Designing a nanobody against a Kazal-like domain protein from Allacma fusca

A lysine on one of the target's helices stood at the centre of this site, offering a binder both a positively charged tip and a greasy hydrocarbon stem. The target was a Kazal-like domain-containing protein from Allacma fusca, and the binder was a nanobody.

Target sequence: MLSVKILIFYHFMISRLIISLWAQVDESTLFSCKKGFECWENATRVPEPVCSSDNVTFPNPAAMKCERICDPEIQKDYNGACTA

Starting nanobody: QVQLVESGGGSVQAGGSLRLSCAASGSISSFKAMAWFRQAPGKGREGVAVIPDGTYYADAVKGRFTISQDNAKNTLYLQMNSLKPEDTAMYYCAADDSFSESDDGLLPYTFDYWGQGTQVTVSS

Structure prediction before any mutation:
Amino acid sequence: MLSVKILIFYHFMISRLIISLWAQVDESTLFSCKKGFECWENATRVPEPVCSSDNVTFPNPAAMKCERICDPEIQKDYNGACTA
Amino acid sequence: QVQLVESGGGSVQAGGSLRLSCAASGSISSFKAMAWFRQAPGKGREGVAVIPDGTYYADAVKGRFTISQDNAKNTLYLQMNSLKPEDTAMYYCAADDSFSESDDGLLPYTFDYWGQGTQVTVSS
Repeated sequence: MLSVKILIFYHFMISRLIISLWAQVDESTLFSCKKGFECWENATRVPEPVCSSDNVTFPNPAAMKCERICDPEIQKDYNGACTA
Repeated sequence: QVQLVESGGGSVQAGGSLRLSCAASGSISSFKAMAWFRQAPGKGREGVAVIPDGTYYADAVKGRFTISQDNAKNTLYLQMNSLKPEDTAMYYCAADDSFSESDDGLLPYTFDYWGQGTQVTVSS
């Protein structure tokens, strides 16, 4: 028999696991060239998702700007993750 | 919608001065960074000057160019003194609302918003 407190703890544990899995995504696949990835290695890691003009979700504006080193045509489409 | 419109370009003899202006459609005080870039024919766009956070200049223009802003007039300026023929280029105003200390304001990848440009021609 699950109590409300156990359900809240389970939700908290699942949310923590999801966040941890997100943090382990191989971010090197977001960059088209070595310089973009090297830029990202030195960039701020504050989470602030943005959707790019080519419909790629970047972890924050710094990541998208780093990819712009590789592909100068990349622009911000909107704040937040891509919705498609 | 952010719009940036440059003005003040023109032709001048070497040693002369020009003052470029960039009018913004939104409040410029809300941007974390603003900059001037330039692009000579057949070359890439290069940074000239960046504001704020220590105001940076490209080595080629240090001591000759001054970037400034007037929040009341919602305008960014570039005062260009002691102009040389190699300063001939299209000059662009740029702005960004997510600029961070890891960004390089002299590189174009940093900026989301751009003007159409104003031509500066310096004859010898």

Every structure, and the effect of every change, was computed rather than measured. Numbering runs sequentially along each chain, not by an antibody scheme. All changes were to the nanobody, and residues numbered 96 to 113 belong to its CDR3 loop. Each round began from the best design so far, called the parent sequence.

At the start, that target lysine, Lys65, formed salt bridges with Asp96 and Asp103 and hydrogen bonds with Ser98 and the Thr110 backbone. Further along the helix, target Arg68 paired with Asp112 and bonded to the backbones of Tyr109 and Phe111. Asp97 reached Lys76 in a target loop.

In round 1, scoring D96E, D97N and Y109T suggested poorer predicted binding. Tyr109 had lain against target Lys65, Arg68 and Ile69, a surface threonine is probably too small to cover, and both acid changes disturbed salt-bridging positions. The variant could not be placed reliably, so its own contacts were unknown.

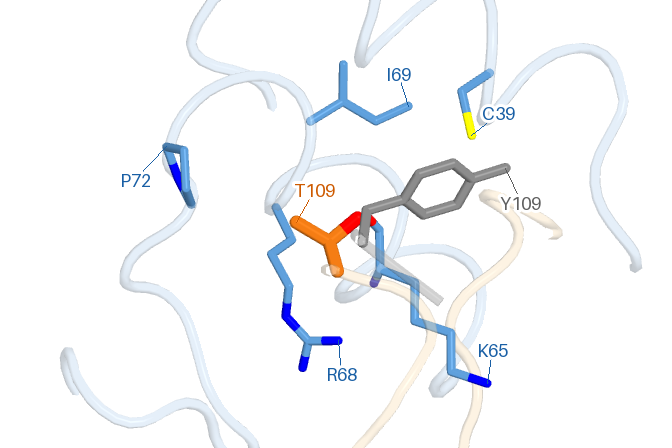
Y109T is laid onto the parent's pose near target Lys65, Arg68 and Ile69, with the old side chain gray, the new one orange and target residues blue. In every panel, a dashed line is a polar contact in that particular model; the description keeps to bonds found in a majority of the models.

The predicted effect of D97H and Y109N in round 2, judged against the parent sequence, was a reduction in binding. Again no dependable pose emerged. Histidine lacks the negative charge that paired with target Lys76, and asparagine has no ring to lay on the helix.

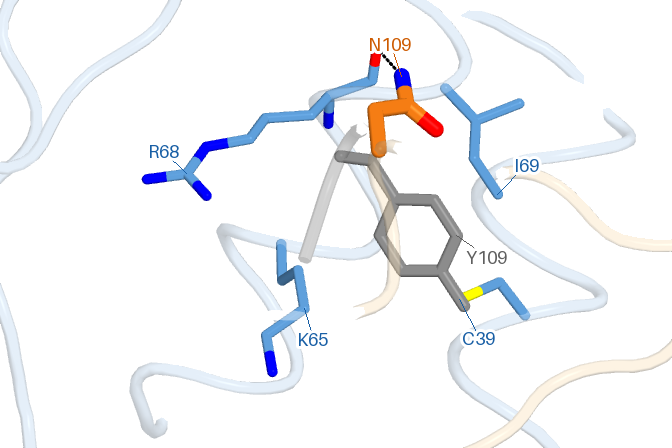
Y109N is shown beside target Lys65, Arg68 and Ile69.

For S102A, D103E and Y113E in round 3, the model expected binding to fall. Ser102 and Tyr113 had only grazed the target, whereas Asp103 paired with its Lys65. A longer acid may have fitted that pairing badly, but the pose was too uncertain to tell.

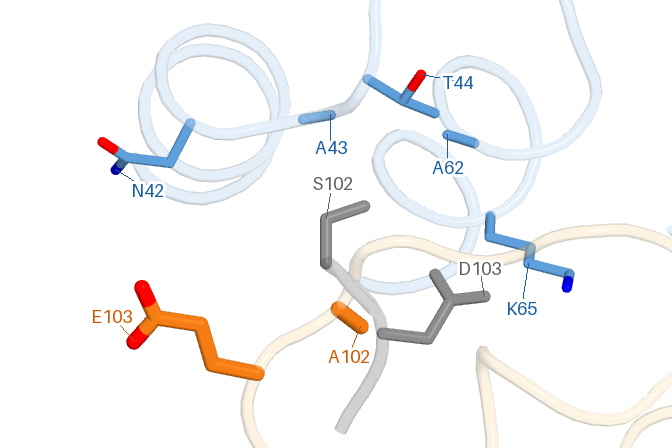
D103E and S102A are overlaid on the parent's pose near target Asn42, Ala43, Thr44 and Lys65.

Scoring D97Q, S102T and F111P in round 4 pointed to weaker predicted binding, with no trustworthy pose. Glutamine removed the charge facing target Lys76. Proline restricts the backbone and lacks an amide hydrogen, so it may have upset the bond from position 111 to target Arg68.

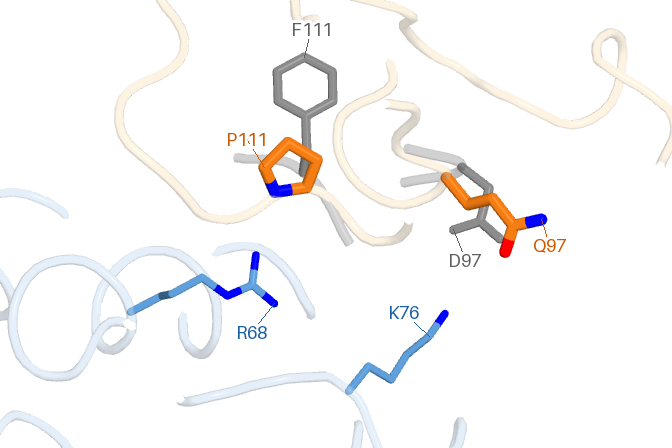
D97Q and F111P are overlaid on the parent's pose with target Arg68 and Lys76.

In round 5, the computed effect of S98Q, F99Y and Y113K was a loss in binding. Ser98 had nestled against target Pro61, where glutamine may have been too bulky, and the new lysine risked repelling target Lys76. Without a reliable pose, both remained guesses.

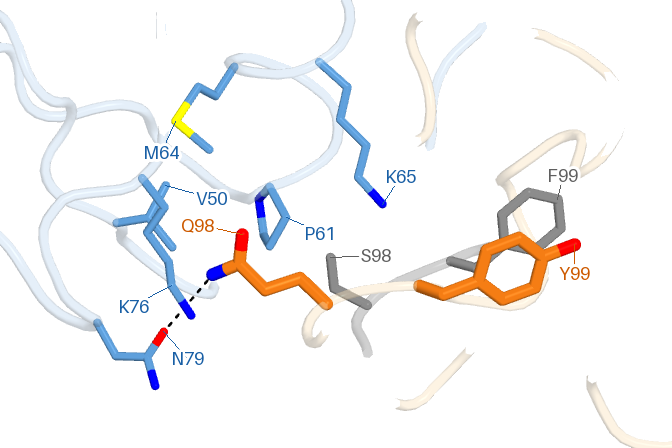
S98Q and F99Y appear with target Pro61, Met64 and Lys65.

For D96S, D97N and F99E in round 6, binding was expected to drop. The acids that paired with target Lys65 and Lys76 both became neutral, and a new acid at the marginal position 99 apparently did not compensate. The variant's placement was unresolved.

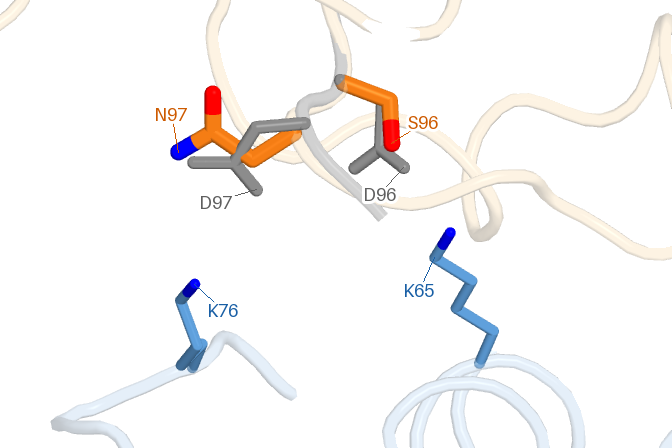
D96S and D97N are set on the parent's pose beside target Lys65 and Lys76.

Scoring S98D, S102D and Y109W in round 7 suggested poorer modelled binding. Tryptophan kept an aromatic ring at 109, yet no clear pose formed. Either its bulk or the added acids could have been responsible.

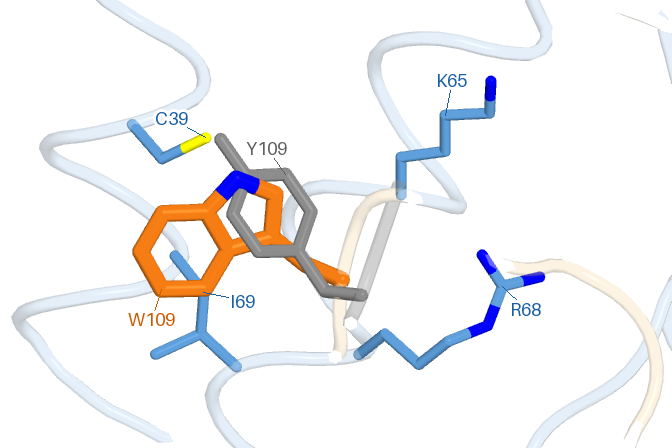
Y109W is shown with target Cys39, Lys65, Arg68 and Ile69.

The effect of D103E, Y109E and F111M in round 8 was a predicted reduction. Glutamate might seem a natural partner for target Lys65 and Arg68, but Tyr109 had offered a broad packing surface, which charge may not replace. The new contacts could not be established.

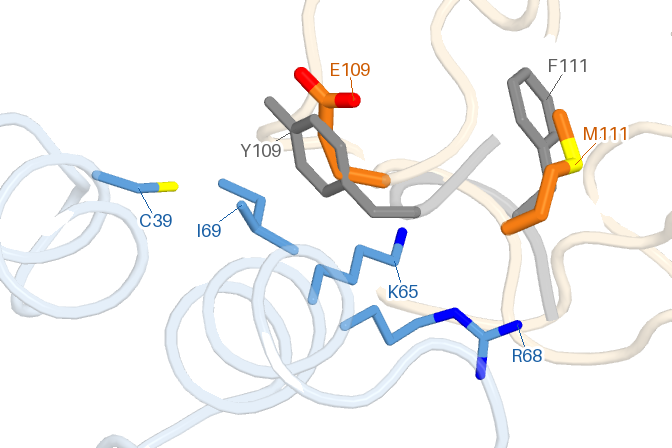
Y109E and F111M appear beside target Lys65, Arg68 and Ile69.

For D97Y, D103E and T110E in round 9, the model expected weaker binding. These altered the partner of target Lys76 and two partners of Lys65, and the uncertain pose singled out none. The starting design remained the parent sequence.

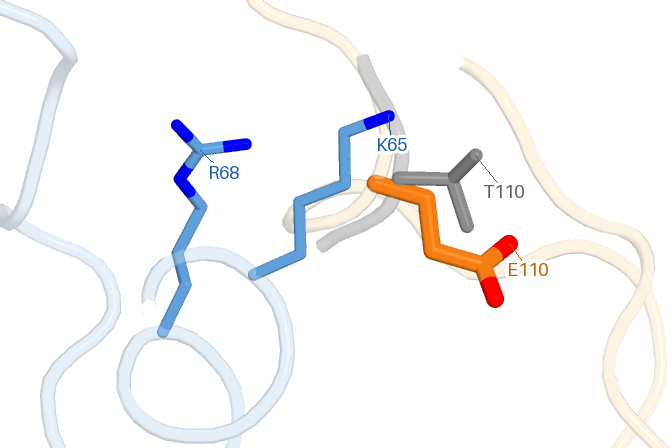
T110E is placed on the parent's pose near target Lys65 and Arg68.

Scoring P52G, S100Y and D103F in round 10 suggested better predicted binding. Ser100 had only brushed target Thr44, but Tyr100 rested against Thr44, Pro61 and Ala62. Phe103 gave up the salt bridge and settled against target Cys39, Ala62, Lys65 and Cys66. Covering this largely nonpolar patch plausibly outweighed the lost charge pair. Nanobody position 52, in CDR2, made no steady contact before or after. All three changes were carried forward.

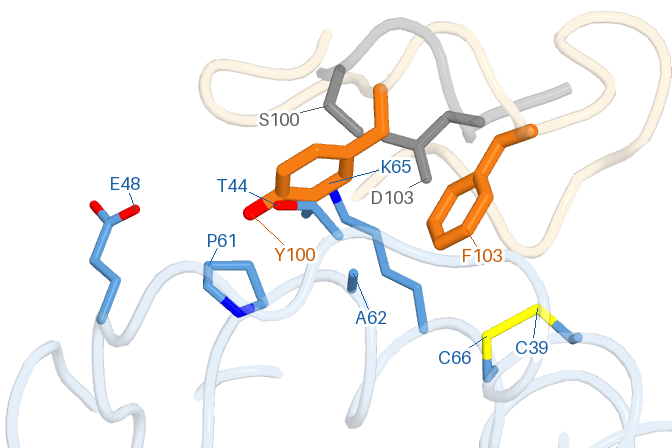
D103F and S100Y are shown among target Cys39, Thr44, Pro61, Ala62, Lys65 and Cys66.

The computed effect of L107E and F111W in round 11, against the new parent sequence, was an improvement, and both were kept. Position 107 still had no steady contact, and Trp111 retained the backbone bond to target Arg68. Elsewhere, Tyr100 gained contact with target Lys65 and Phe103 with Ala43, while Ser98 lost its bond to Lys65. The benefit may therefore have come indirectly, through the loop's shape.

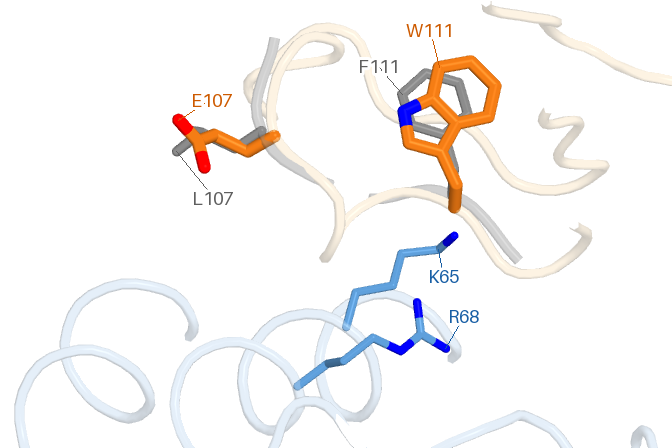
F111W and L107E appear with target Lys65 and Arg68.

For D96E, S98D and Y109S in round 12, the model expected binding to fall sharply. No reliable pose survived, even with Tyr100 and Phe103 present. Losing the Tyr109 ring from the target helix was a likely cause, though the acid changes could have contributed.

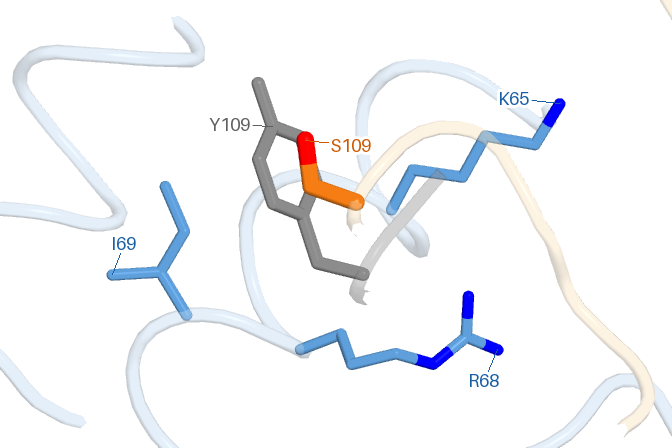
Y109S is shown beside target Lys65, Arg68 and Ile69.

Scoring F103V and T110R in round 13 suggested far poorer predicted binding. Arg110 kept the backbone bond to target Lys65, but Val103 held none of phenylalanine's contacts. Tyr100 and Asp112 also lost contacts they had acquired with Lys65, although Ser98 regained its own. Valine is hydrophobic, but was probably too short to reach the patch.

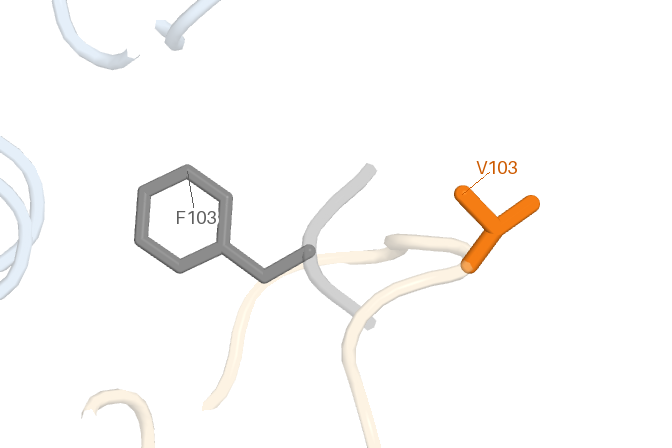
F103V is shown with the old binder laid onto the new pose and no target residue near enough to draw.

In round 14, the predicted effect of D96E, D97E and D112E was a large reduction. The lengthened acids still paired with target Lys65, Lys76 and Arg68, respectively. Glu112, however, lost its additional bridge to Lys65 and met target Gln75 and Lys76. These contacts hardly explained so large a drop, but the unchanged charge suggested that side-chain geometry mattered.

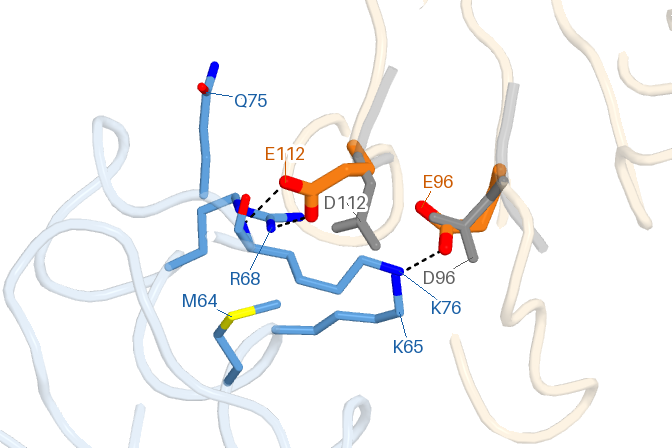
D112E and D96E appear with target Lys65, Arg68, Gln75 and Lys76.

For S98D, G105P and T110P in round 15, the model expected binding to rise, and all three entered the parent sequence. Pro110 preserved the backbone bond to target Lys65, and position 105 remained without a steady contact. Asp98 stayed against target Pro61 but sat near the like-charged Glu48, while Tyr100, Phe103 and Tyr109 each shed some packing. The contacts did not account for the gain; the prolines may have stiffened the loop in a useful shape.

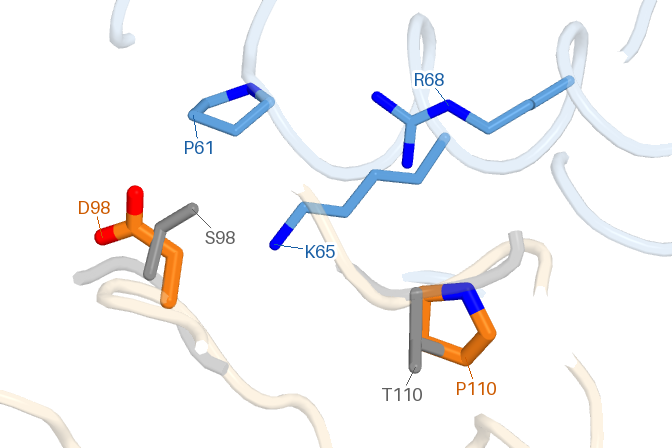
S98D and T110P are shown with target Pro61, Lys65 and Arg68.

Scoring Y109F and W111E in round 16 suggested much weaker modelled binding, without a dependable pose. Both positions had bonded to target Arg68 through the backbone, which the new residues could in principle still do. The tyrosine hydroxyl or tryptophan's bulk may have helped position that stretch.

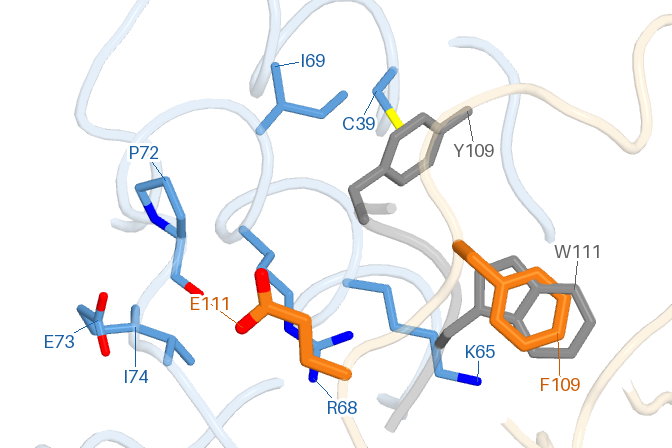
Y109F and W111E are overlaid on the parent's pose near target Lys65, Arg68, Ile69 and Pro72.

The computed effect of D98S, F103D and P110T in round 17 was a steep reduction. All three restored starting residues. Asp103 recovered its salt bridge to target Lys65, and new hydrogen bonds formed elsewhere, including Tyr100 to target Glu48, but the ring's packing was gone. Polar contacts seemed a poor substitute, though losing Pro110 or Asp98 may also have hurt.

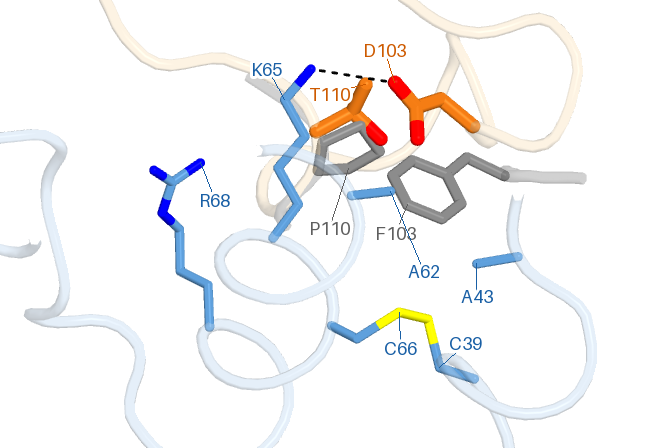
F103D and P110T appear among target Cys39, Ala62, Lys65, Cys66 and Arg68.

For Y100F, F103Y and P110F in round 18, binding was expected to fall a long way. Phe100 kept target Thr44 but lost Ala62, and Tyr103 made no steady contact, perhaps because its hydroxyl suited the nonpolar patch poorly. Phe110 now touched target Cys39 and Lys65, so it may instead have crowded Tyr103 out. A new bridge from Asp98 to target Lys76 did not make up the loss.

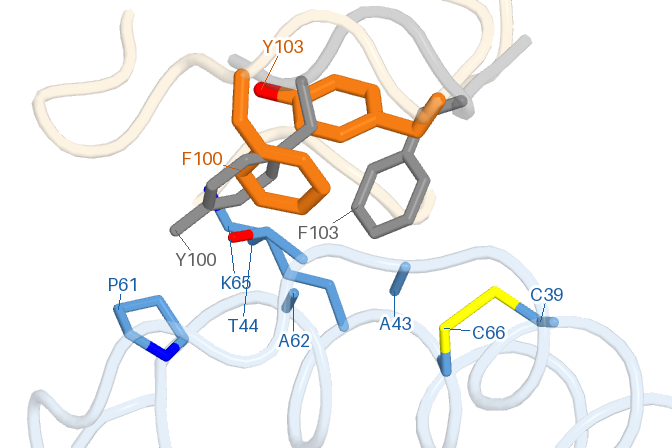
F103Y and Y100F are shown with target Cys39, Thr44, Ala62, Lys65 and Cys66.

The best design came from round 15 and carried P52G, S98D, S100Y, D103F, G105P, L107E, T110P and F111W. It was predicted to bind far better than the start, with moderate confidence in its interface.

Final nanobody: QVQLVESGGGSVQAGGSLRLSCAASGSISSFKAMAWFRQAPGKGREGVAVIGDGTYYADAVKGRFTISQDNAKNTLYLQMNSLKPEDTAMYYCAADDDFYESFDPLEPYPWDYWGQGTQVTVSS

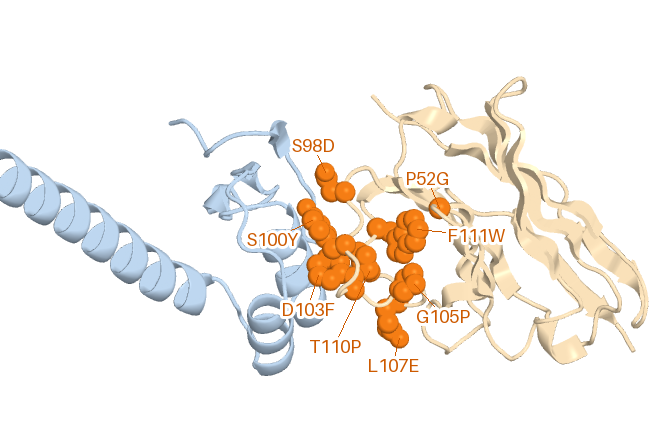
The whole final complex is shown with the target pale blue, the binder pale orange and side chains that differ from the start as orange spheres.

The predictions favored a CDR3 that combined aromatic packing with short acids around the target's Lys65 helix. That meant phenylalanine at 103 against target Cys39, Ala62, Lys65 and Cys66, tyrosine at 100 against Thr44 and Ala62, and tyrosine at 109 against Arg68 and Ile69. Aspartates at 96 and 112 paired with target Lys65 and Arg68, while positions 109 to 111 gripped the same residues through the backbone, with proline at 110 and tryptophan at 111 fitting well. The predictions disfavored designs that replaced Tyr109, lengthened those aspartates, or exchanged Phe103 for a smaller, charged or hydroxyl-bearing side chain. Because changes always came in groups, each of these preferences remained an inference.